# Designing a minibinder for a Glassbacteria CBS domain protein

The target is a CBS domain-containing protein from Candidatus Glassbacteria, and the sequence used here may be just one domain of it. Its binding site spans helices and loops, with a hydrophobic patch bordered by charged side chains.

Target sequence: MEKVSDMLKVKGSQVLTIYEDKTIADAVAVLVEHNIGSLIVMDHQHKIAGIITERDVLRLTHRHSRDFLGLKVKDGMTRKDDLIVGVLEDTLDYIMQVMTQNKIRHVPIIQGERLLGLLSIGDVVKAQLHAATTENHYLRDYLGDKYPA

Starting minibinder, 94 residues: NLKEAYKELVEYMKENEDDVDKEDLEEAYDKVKELIEDLEKYVDEEDRKIARFRLKYVYNVLVNDDDDEEIGEALRALVIVFLLMVGRIIRLIQ

Folding the sequences together gives this model.
Amino acid sequence: MEKVSDMLKVKGSQVLTIYEDKTIADAVAVLVEHNIGSLIVMDHQHKIAGIITERDVLRLTHRHSRDFLGLKVKDGMTRKDDLIVGVLEDTLDYIMQVMTQNKIRHVPIIQGERLLGLLSIGDVVKAQLHAATTENHYLRDYLGDKYPA
Amino acid sequence: NLKEAYKELVEYMKENEDDVDKEDLEEAYDKVKELIEDLEKYVDEEDRKIARFRLKYVYNVLVNDDDDEEIGEALRALVIVFLLMVGRIIRLIQ
């Protein structure tokens, strides 16, 4: 059973951030340049203010037919008080369950008030798919011995 | 190739459309429209609604507006929608 700490060792703990008073245009530039799904939003005291995701941006493009790029990140983000976070000791199965049940695609990983990293549903799905593929290969070898063509 | 199309559109957005005429904008719209239509079966209903809204918005600006700057801004919004949707798919298949 793989833990968040194991995943962060492989993925790295680098997390891209943006200040809450930056524009949606600024957020989009970072998201597309790095091809990532979310940014951690920081206030100017370097505390987490929230998270802004590609889906948050997409919803803004629907709600604001013109000038959504000029809106502030803080106007489109999920605020800190509404964030669901994980810790190093959480299992990936638990994180997947949280993401599915709460219909979220990103979970910040924290220790106290310190941001350690960010897991996306893609990260967790890839880890689960790899585990399932490995298990399926093992089962296929076992069944192949019992049911020769 | 999807990754190459993604990278080219990211570079397009970075260069900005300072000197793009209407014919080039119409060609870009047609290309992005075709790509979005191919993607619709791989995205959820919310994403499809947003993509169709942005497509209709650009079409209406193209047929009703002589201002290349306004057409360019509308197309930029459509490209942003495309990049965010495709980026998610690319991240899942890697």

The binder lays helix 4 across the target's V28, V32, V57, L58 and F68. Helix 3 runs past the target's R55, R59, H62 and S65, while helix 1 meets target residues V32, E33 and N35.

All structures and outcomes here are computed predictions, not measurements. Every mutation is in the binder, and each mutant is compared with the baseline, the best design up to that point.

## Around the edges of the hydrophobic patch

The first mutant is K14I/R91K. K14 in helix 1 forms a salt bridge with the target's E33, and R91 in helix 4 rests against the target's N35 and I36, hydrogen bonding to N35. The pair is computed to be strongly unfavorable, and the binder can no longer be placed reliably. Isoleucine cannot form the salt bridge, and lysine offers fewer hydrogen bonds than arginine, so either could be responsible.

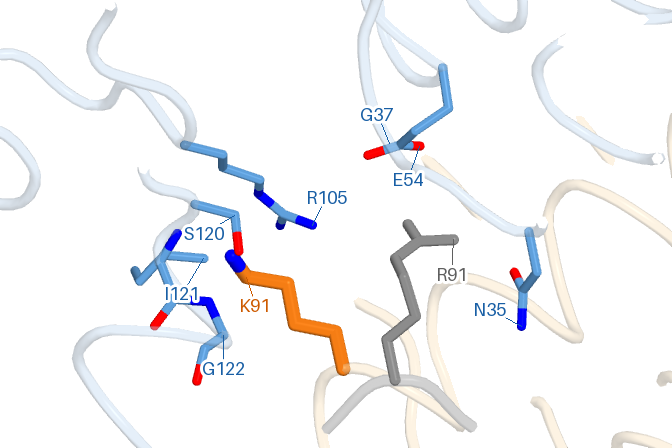
R91K overlaid on the baseline pose near target N35, E54 and R105, with the old side chain gray, the new one orange and target residues blue. These views use one predicted model apiece and draw its polar contacts as dashes; the description keeps to bonds found in a majority of the models.

Y57D replaces a helix 3 tyrosine that lies against the target's S65. It is computed to be unfavorable. The aspartate does form a salt bridge with target R66, but the binder's F53 and R54 lose their hold on S65, and R54 ends up near the like-charged R66. The new ion pair probably does not repay those costs.

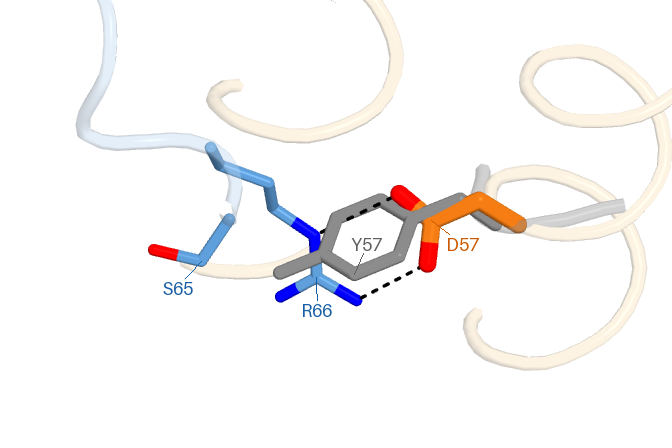
Y57D with target residues S65 and R66.

R76T shortens a helix 4 arginine that only grazes the target's L69. The change is computed to be strongly unfavorable, leaving no dependable binding geometry. So light a contact does not explain the result, though threonine is a poorer helix former than arginine.

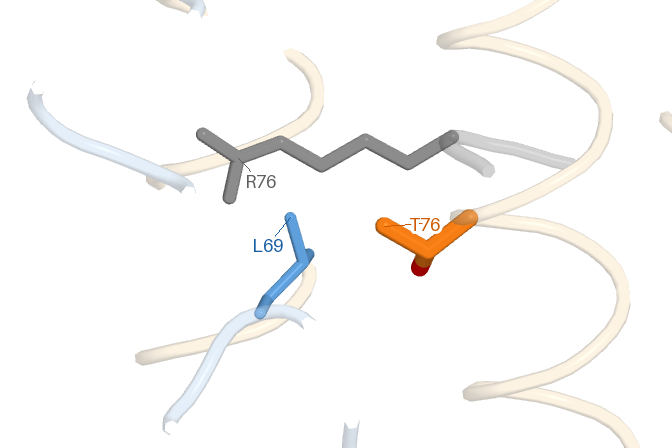
R76T beside target L69.

V10K/E73K introduces lysines in helices 1 and 4. V10 sits against the target's V32, while E73 has no consistent partner. This mutant is computed to be favorable and becomes the baseline. K10 keeps the V32 contact, presumably through its hydrocarbon stem, and K73 brushes the target's R66 and D67. Elsewhere, the binder's D47 gains a salt bridge with target R105. Neither lysine is tested alone, so the credit belongs to the pair.

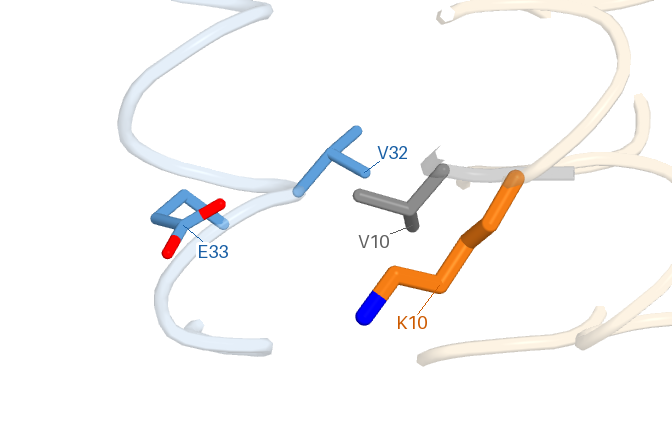
V10K with target residues V32 and E33.

## The acidic loop and helix 4

D44S/R91H alters two charged contacts. The binder's loop residue D44 pairs with target R55, and R91 now forms a salt bridge with target E54 besides touching N35 and I36. The combination is computed to be strongly unfavorable, with no trustworthy placement. Serine is neutral and histidine mostly so, which could cost both salt bridges.

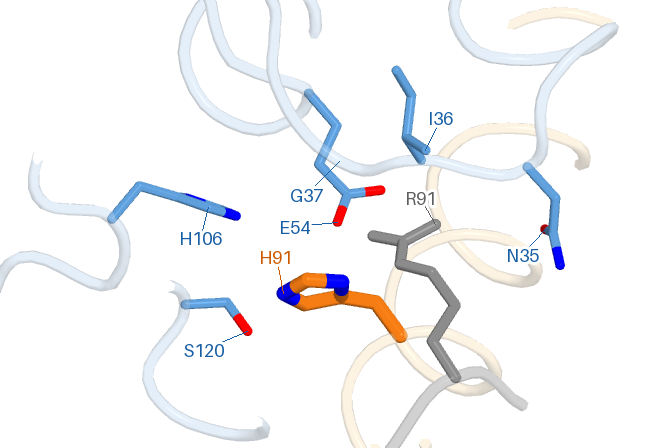
R91H among target residues N35, I36 and E54.

L92W enlarges a helix 4 leucine that makes only glancing contact with the target's I121 and G122. It is computed to be roughly neutral, and the baseline stays. The tryptophan finds no steady partner, suggesting that this position lies outside the working interface.

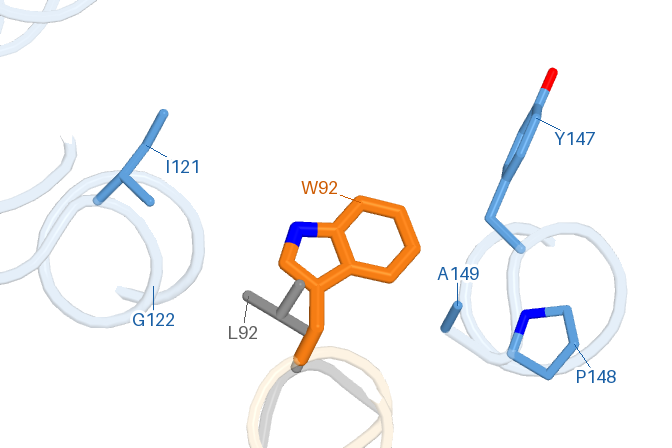
L92W near target I121, G122 and Y147.

In D44L/L84F, the aspartate paired with target R55 changes along with a helix 4 leucine nestled among the target's L31, E54, V57 and L58. The result is computed to be strongly unfavorable, and the binder's position becomes uncertain. Phenylalanine may be too bulky for this hollow, but the loss of the loop's charge could matter as much.

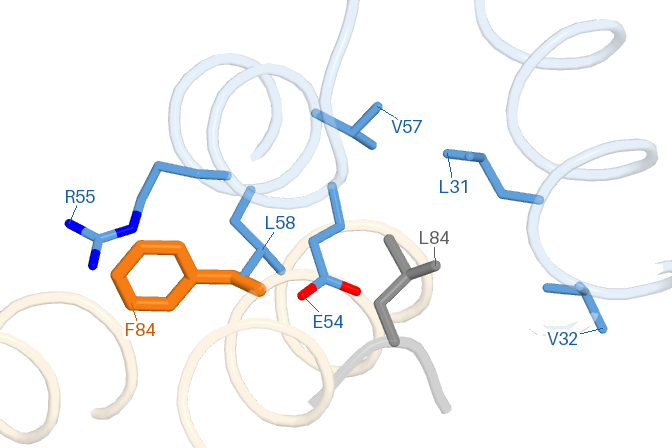
L84F overlaid on the baseline pose, with target L31, E54, V57 and L58.

V81S puts a small polar residue in place of a helix 4 valine that presses against the target's L58 and T61. This single mutation is computed to be strongly unfavorable. Serine hardly reaches either residue, and the binder's R54 loses its hydrogen bond to the backbone of T61. The valine's nonpolar bulk likely seats helix 4 and helps keep helix 3 in position.

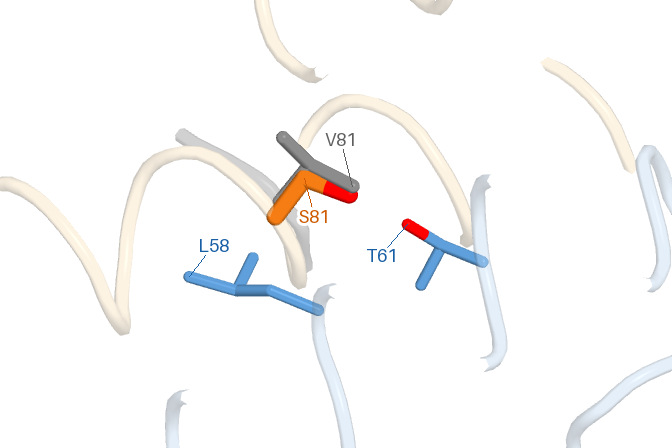
V81S facing target L58 and T61.

## The target's R66 to L69 loop and neighboring contacts

R76Y tries an aromatic ring at position 76, where the baseline's arginine now lies against the target's L69. It is computed to be strongly unfavorable. Tyrosine keeps that contact, but the binder's D47 loses its salt bridge with target R105, binder E46 no longer rests on target R59, and binder R88 moves close to target R55. Touching L69 is evidently not enough, and the binder may be shifting as a whole.

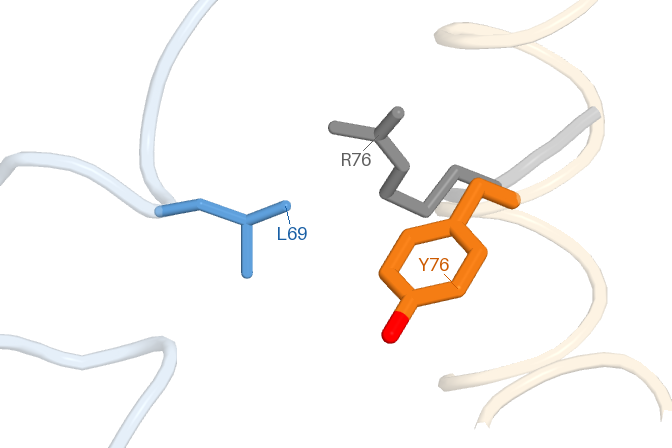
R76Y against target L69.

R76Q swaps the same L69-contacting arginine for a neutral, flexible side chain. This is computed to be unfavorable, though less severely than threonine or tyrosine. Glutamine only skims L69, and the binder's R88 again approaches target R55. All three replacements lack arginine's charge and reach, so either property may matter, but the local contacts do not settle why.

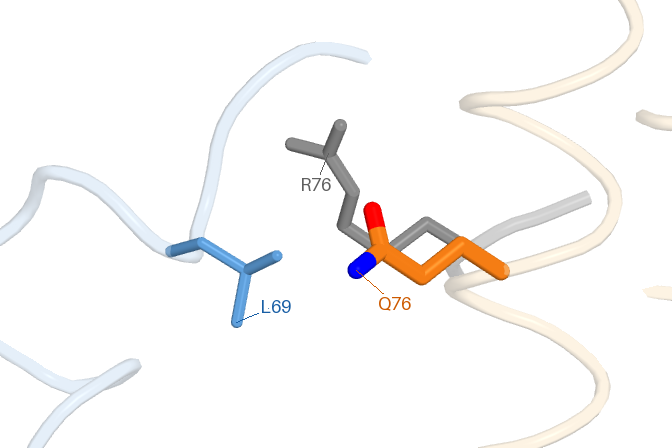
R76Q next to target L69.

E70D/R91E changes both ends of helix 4. E70 forms a salt bridge with the target's R66, and R91 engages the target's N35, I36 and E54. The mutant is computed to be strongly unfavorable and yields no reliable complex. Glutamate at 91 would face the like-charged E54, while the shorter aspartate at 70 may struggle to reach R66.

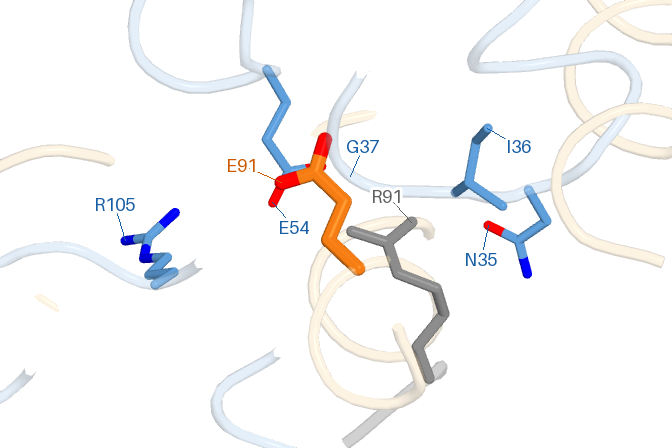
R91E overlaid on the baseline pose near target N35, I36 and E54.

F53L/R91N combines a change to the helix 3 phenylalanine lying on the target's H62 and S65 with another replacement of the arginine at target N35, I36 and E54. It too is computed to be strongly unfavorable, with no well-defined binding mode. Leucine lacks the flat ring, and asparagine is short and uncharged. Their effects cannot be separated here.

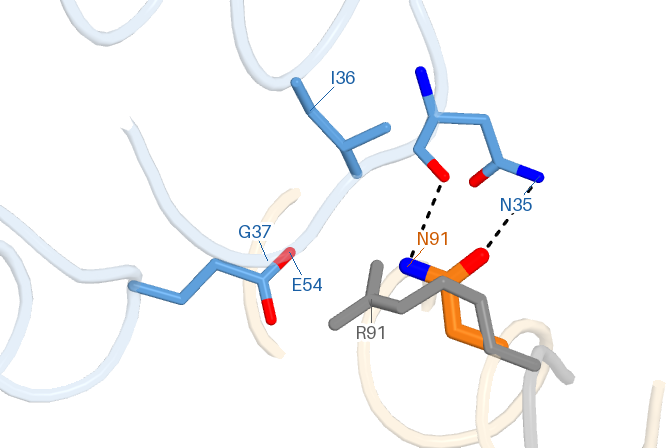
R91N with target residues N35, I36 and E54.

## Around the target's E54, L58 and H62

R88M replaces a helix 4 arginine that forms a salt bridge with the target's E54 but also lies against the positively charged target R105. The mutation is computed to be favorable and joins K10 and K73 in the baseline. Methionine keeps contact with E54 without bringing a charge near R105. That relief probably outweighs the loss of salt bridges, both at position 88 and between binder D47 and target R105, especially as the binder's R91 still pairs with E54.

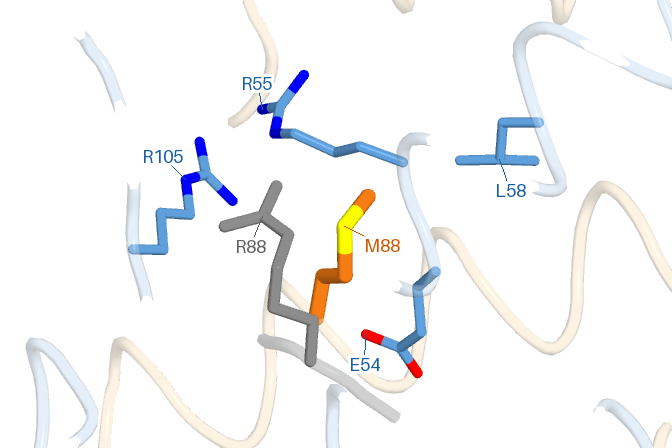
R88M among target residues E54, R55, L58 and R105.

L84V trims the leucine that fits against the target's E54, V57 and L58. It is computed to be strongly unfavorable. Valine still touches E54 and L58 but falls short of V57. In helix 1, the binder's Y6 loses its hydrogen bond to target N35, and M13 loses contact with target V32. An underfilled hollow seems to loosen the neighboring interface as well.

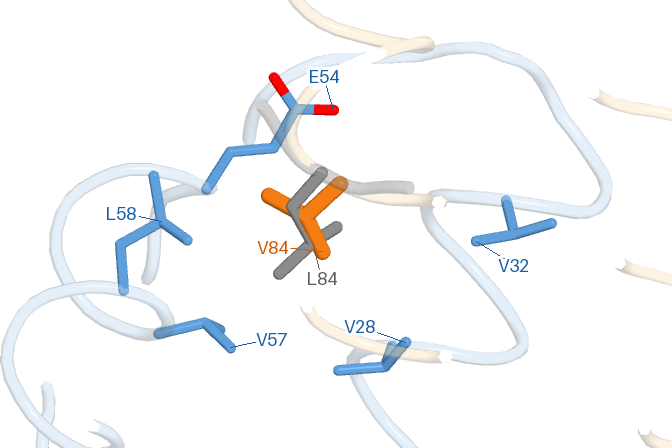
L84V facing target E54, V57 and L58.

L84A/R91Q changes that same leucine together with the arginine that engages the target's N35, I36 and E54. The pair is computed to be strongly unfavorable, and no convincing placement emerges. Given the valine result, alanine's small size could be enough to account for this, so it says little about glutamine at 91.

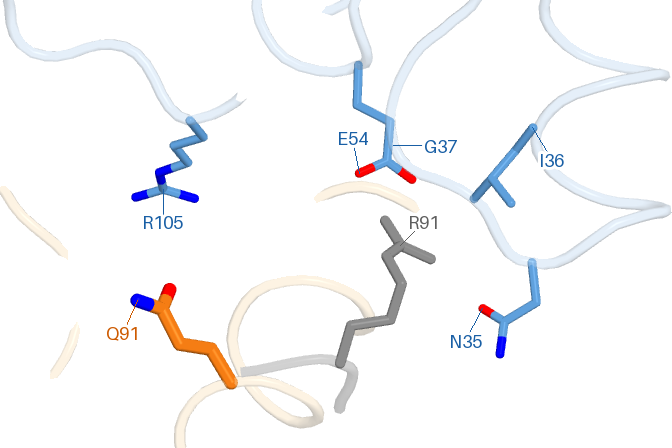
R91Q overlaid on the baseline pose beside target N35, I36 and E54.

E46R/F53M makes two changes in helix 3, where E46 forms a salt bridge with the target's R59 and F53 covers the target's H62 and S65. The mutant is computed to be strongly unfavorable. R46 sits near the target's R55 and R59, and M53 keeps H62 but loses S65. The binder's K73 also loses the salt bridge it makes with target D67 in this baseline. Charge repulsion is a likely contributor, although the missing ring may add to it.

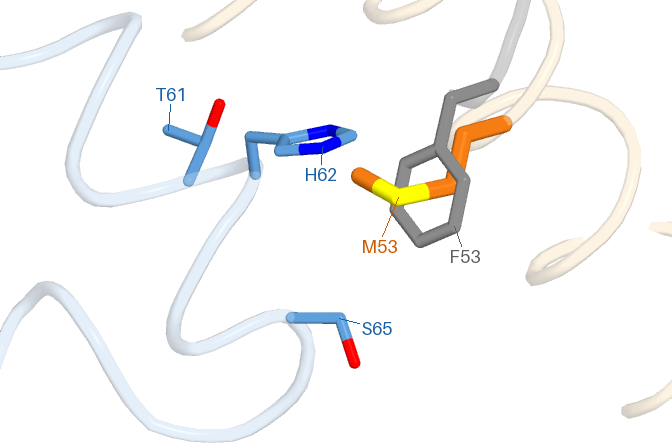
F53M with target residues T61, H62 and S65.

## What this target wants from a binder

The best design carries V10K/E73K/R88M. It has a confidently predicted interface and is computed to be far more favorable than the starting design.

Final sequence: NLKEAYKELKEYMKENEDDVDKEDLEEAYDKVKELIEDLEKYVDEEDRKIARFRLKYVYNVLVNDDDDEEIGKALRALVIVFLLMVGMIIRLIQ

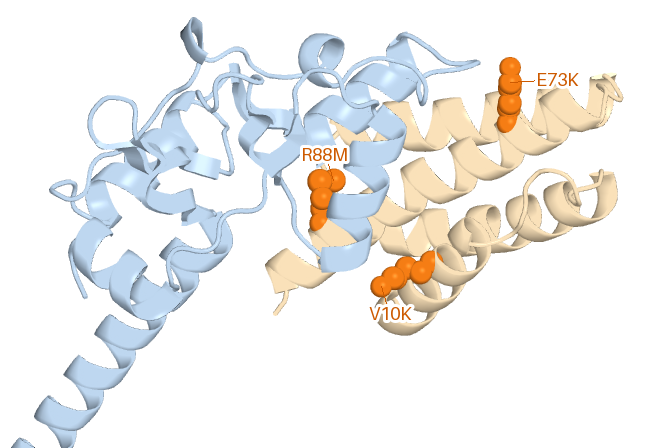
The final complex, with the target pale blue, the binder pale orange and the side chains of V10K, E73K and R88M as orange spheres.

The predictions favor a well-fitted hydrophobic face on helix 4. The binder's V81 covers target L58 and T61, and its L84 reaches target V57, with A77, I80, L83 and M85 extending the surface. Serine at 81 and valine at 84 are each costly alone. At 88, beside target R105, methionine is preferred to arginine.

Around that core, the predictions favor keeping the binder's acidic D44, E46 and D47 opposite target R55 and R59, and its E70 opposite target R66. The binder's aromatic F53 and Y57 lie along target H62 to R66, and lysines at 10 and 73 help as a pair. Arginine beats every alternative tried at 76. R91, which links target N35, I36 and E54, also looks worth keeping, since every mutant that replaces it fares much worse. However, positions 44, 46, 53, 70 and 91 only ever change alongside another mutation, so their individual importance remains an inference.

The changes to avoid, by these predictions, are shrinking the core side chains, giving up Y57 for a salt bridge, and adding positive charge near the target's R55, R59 and R105.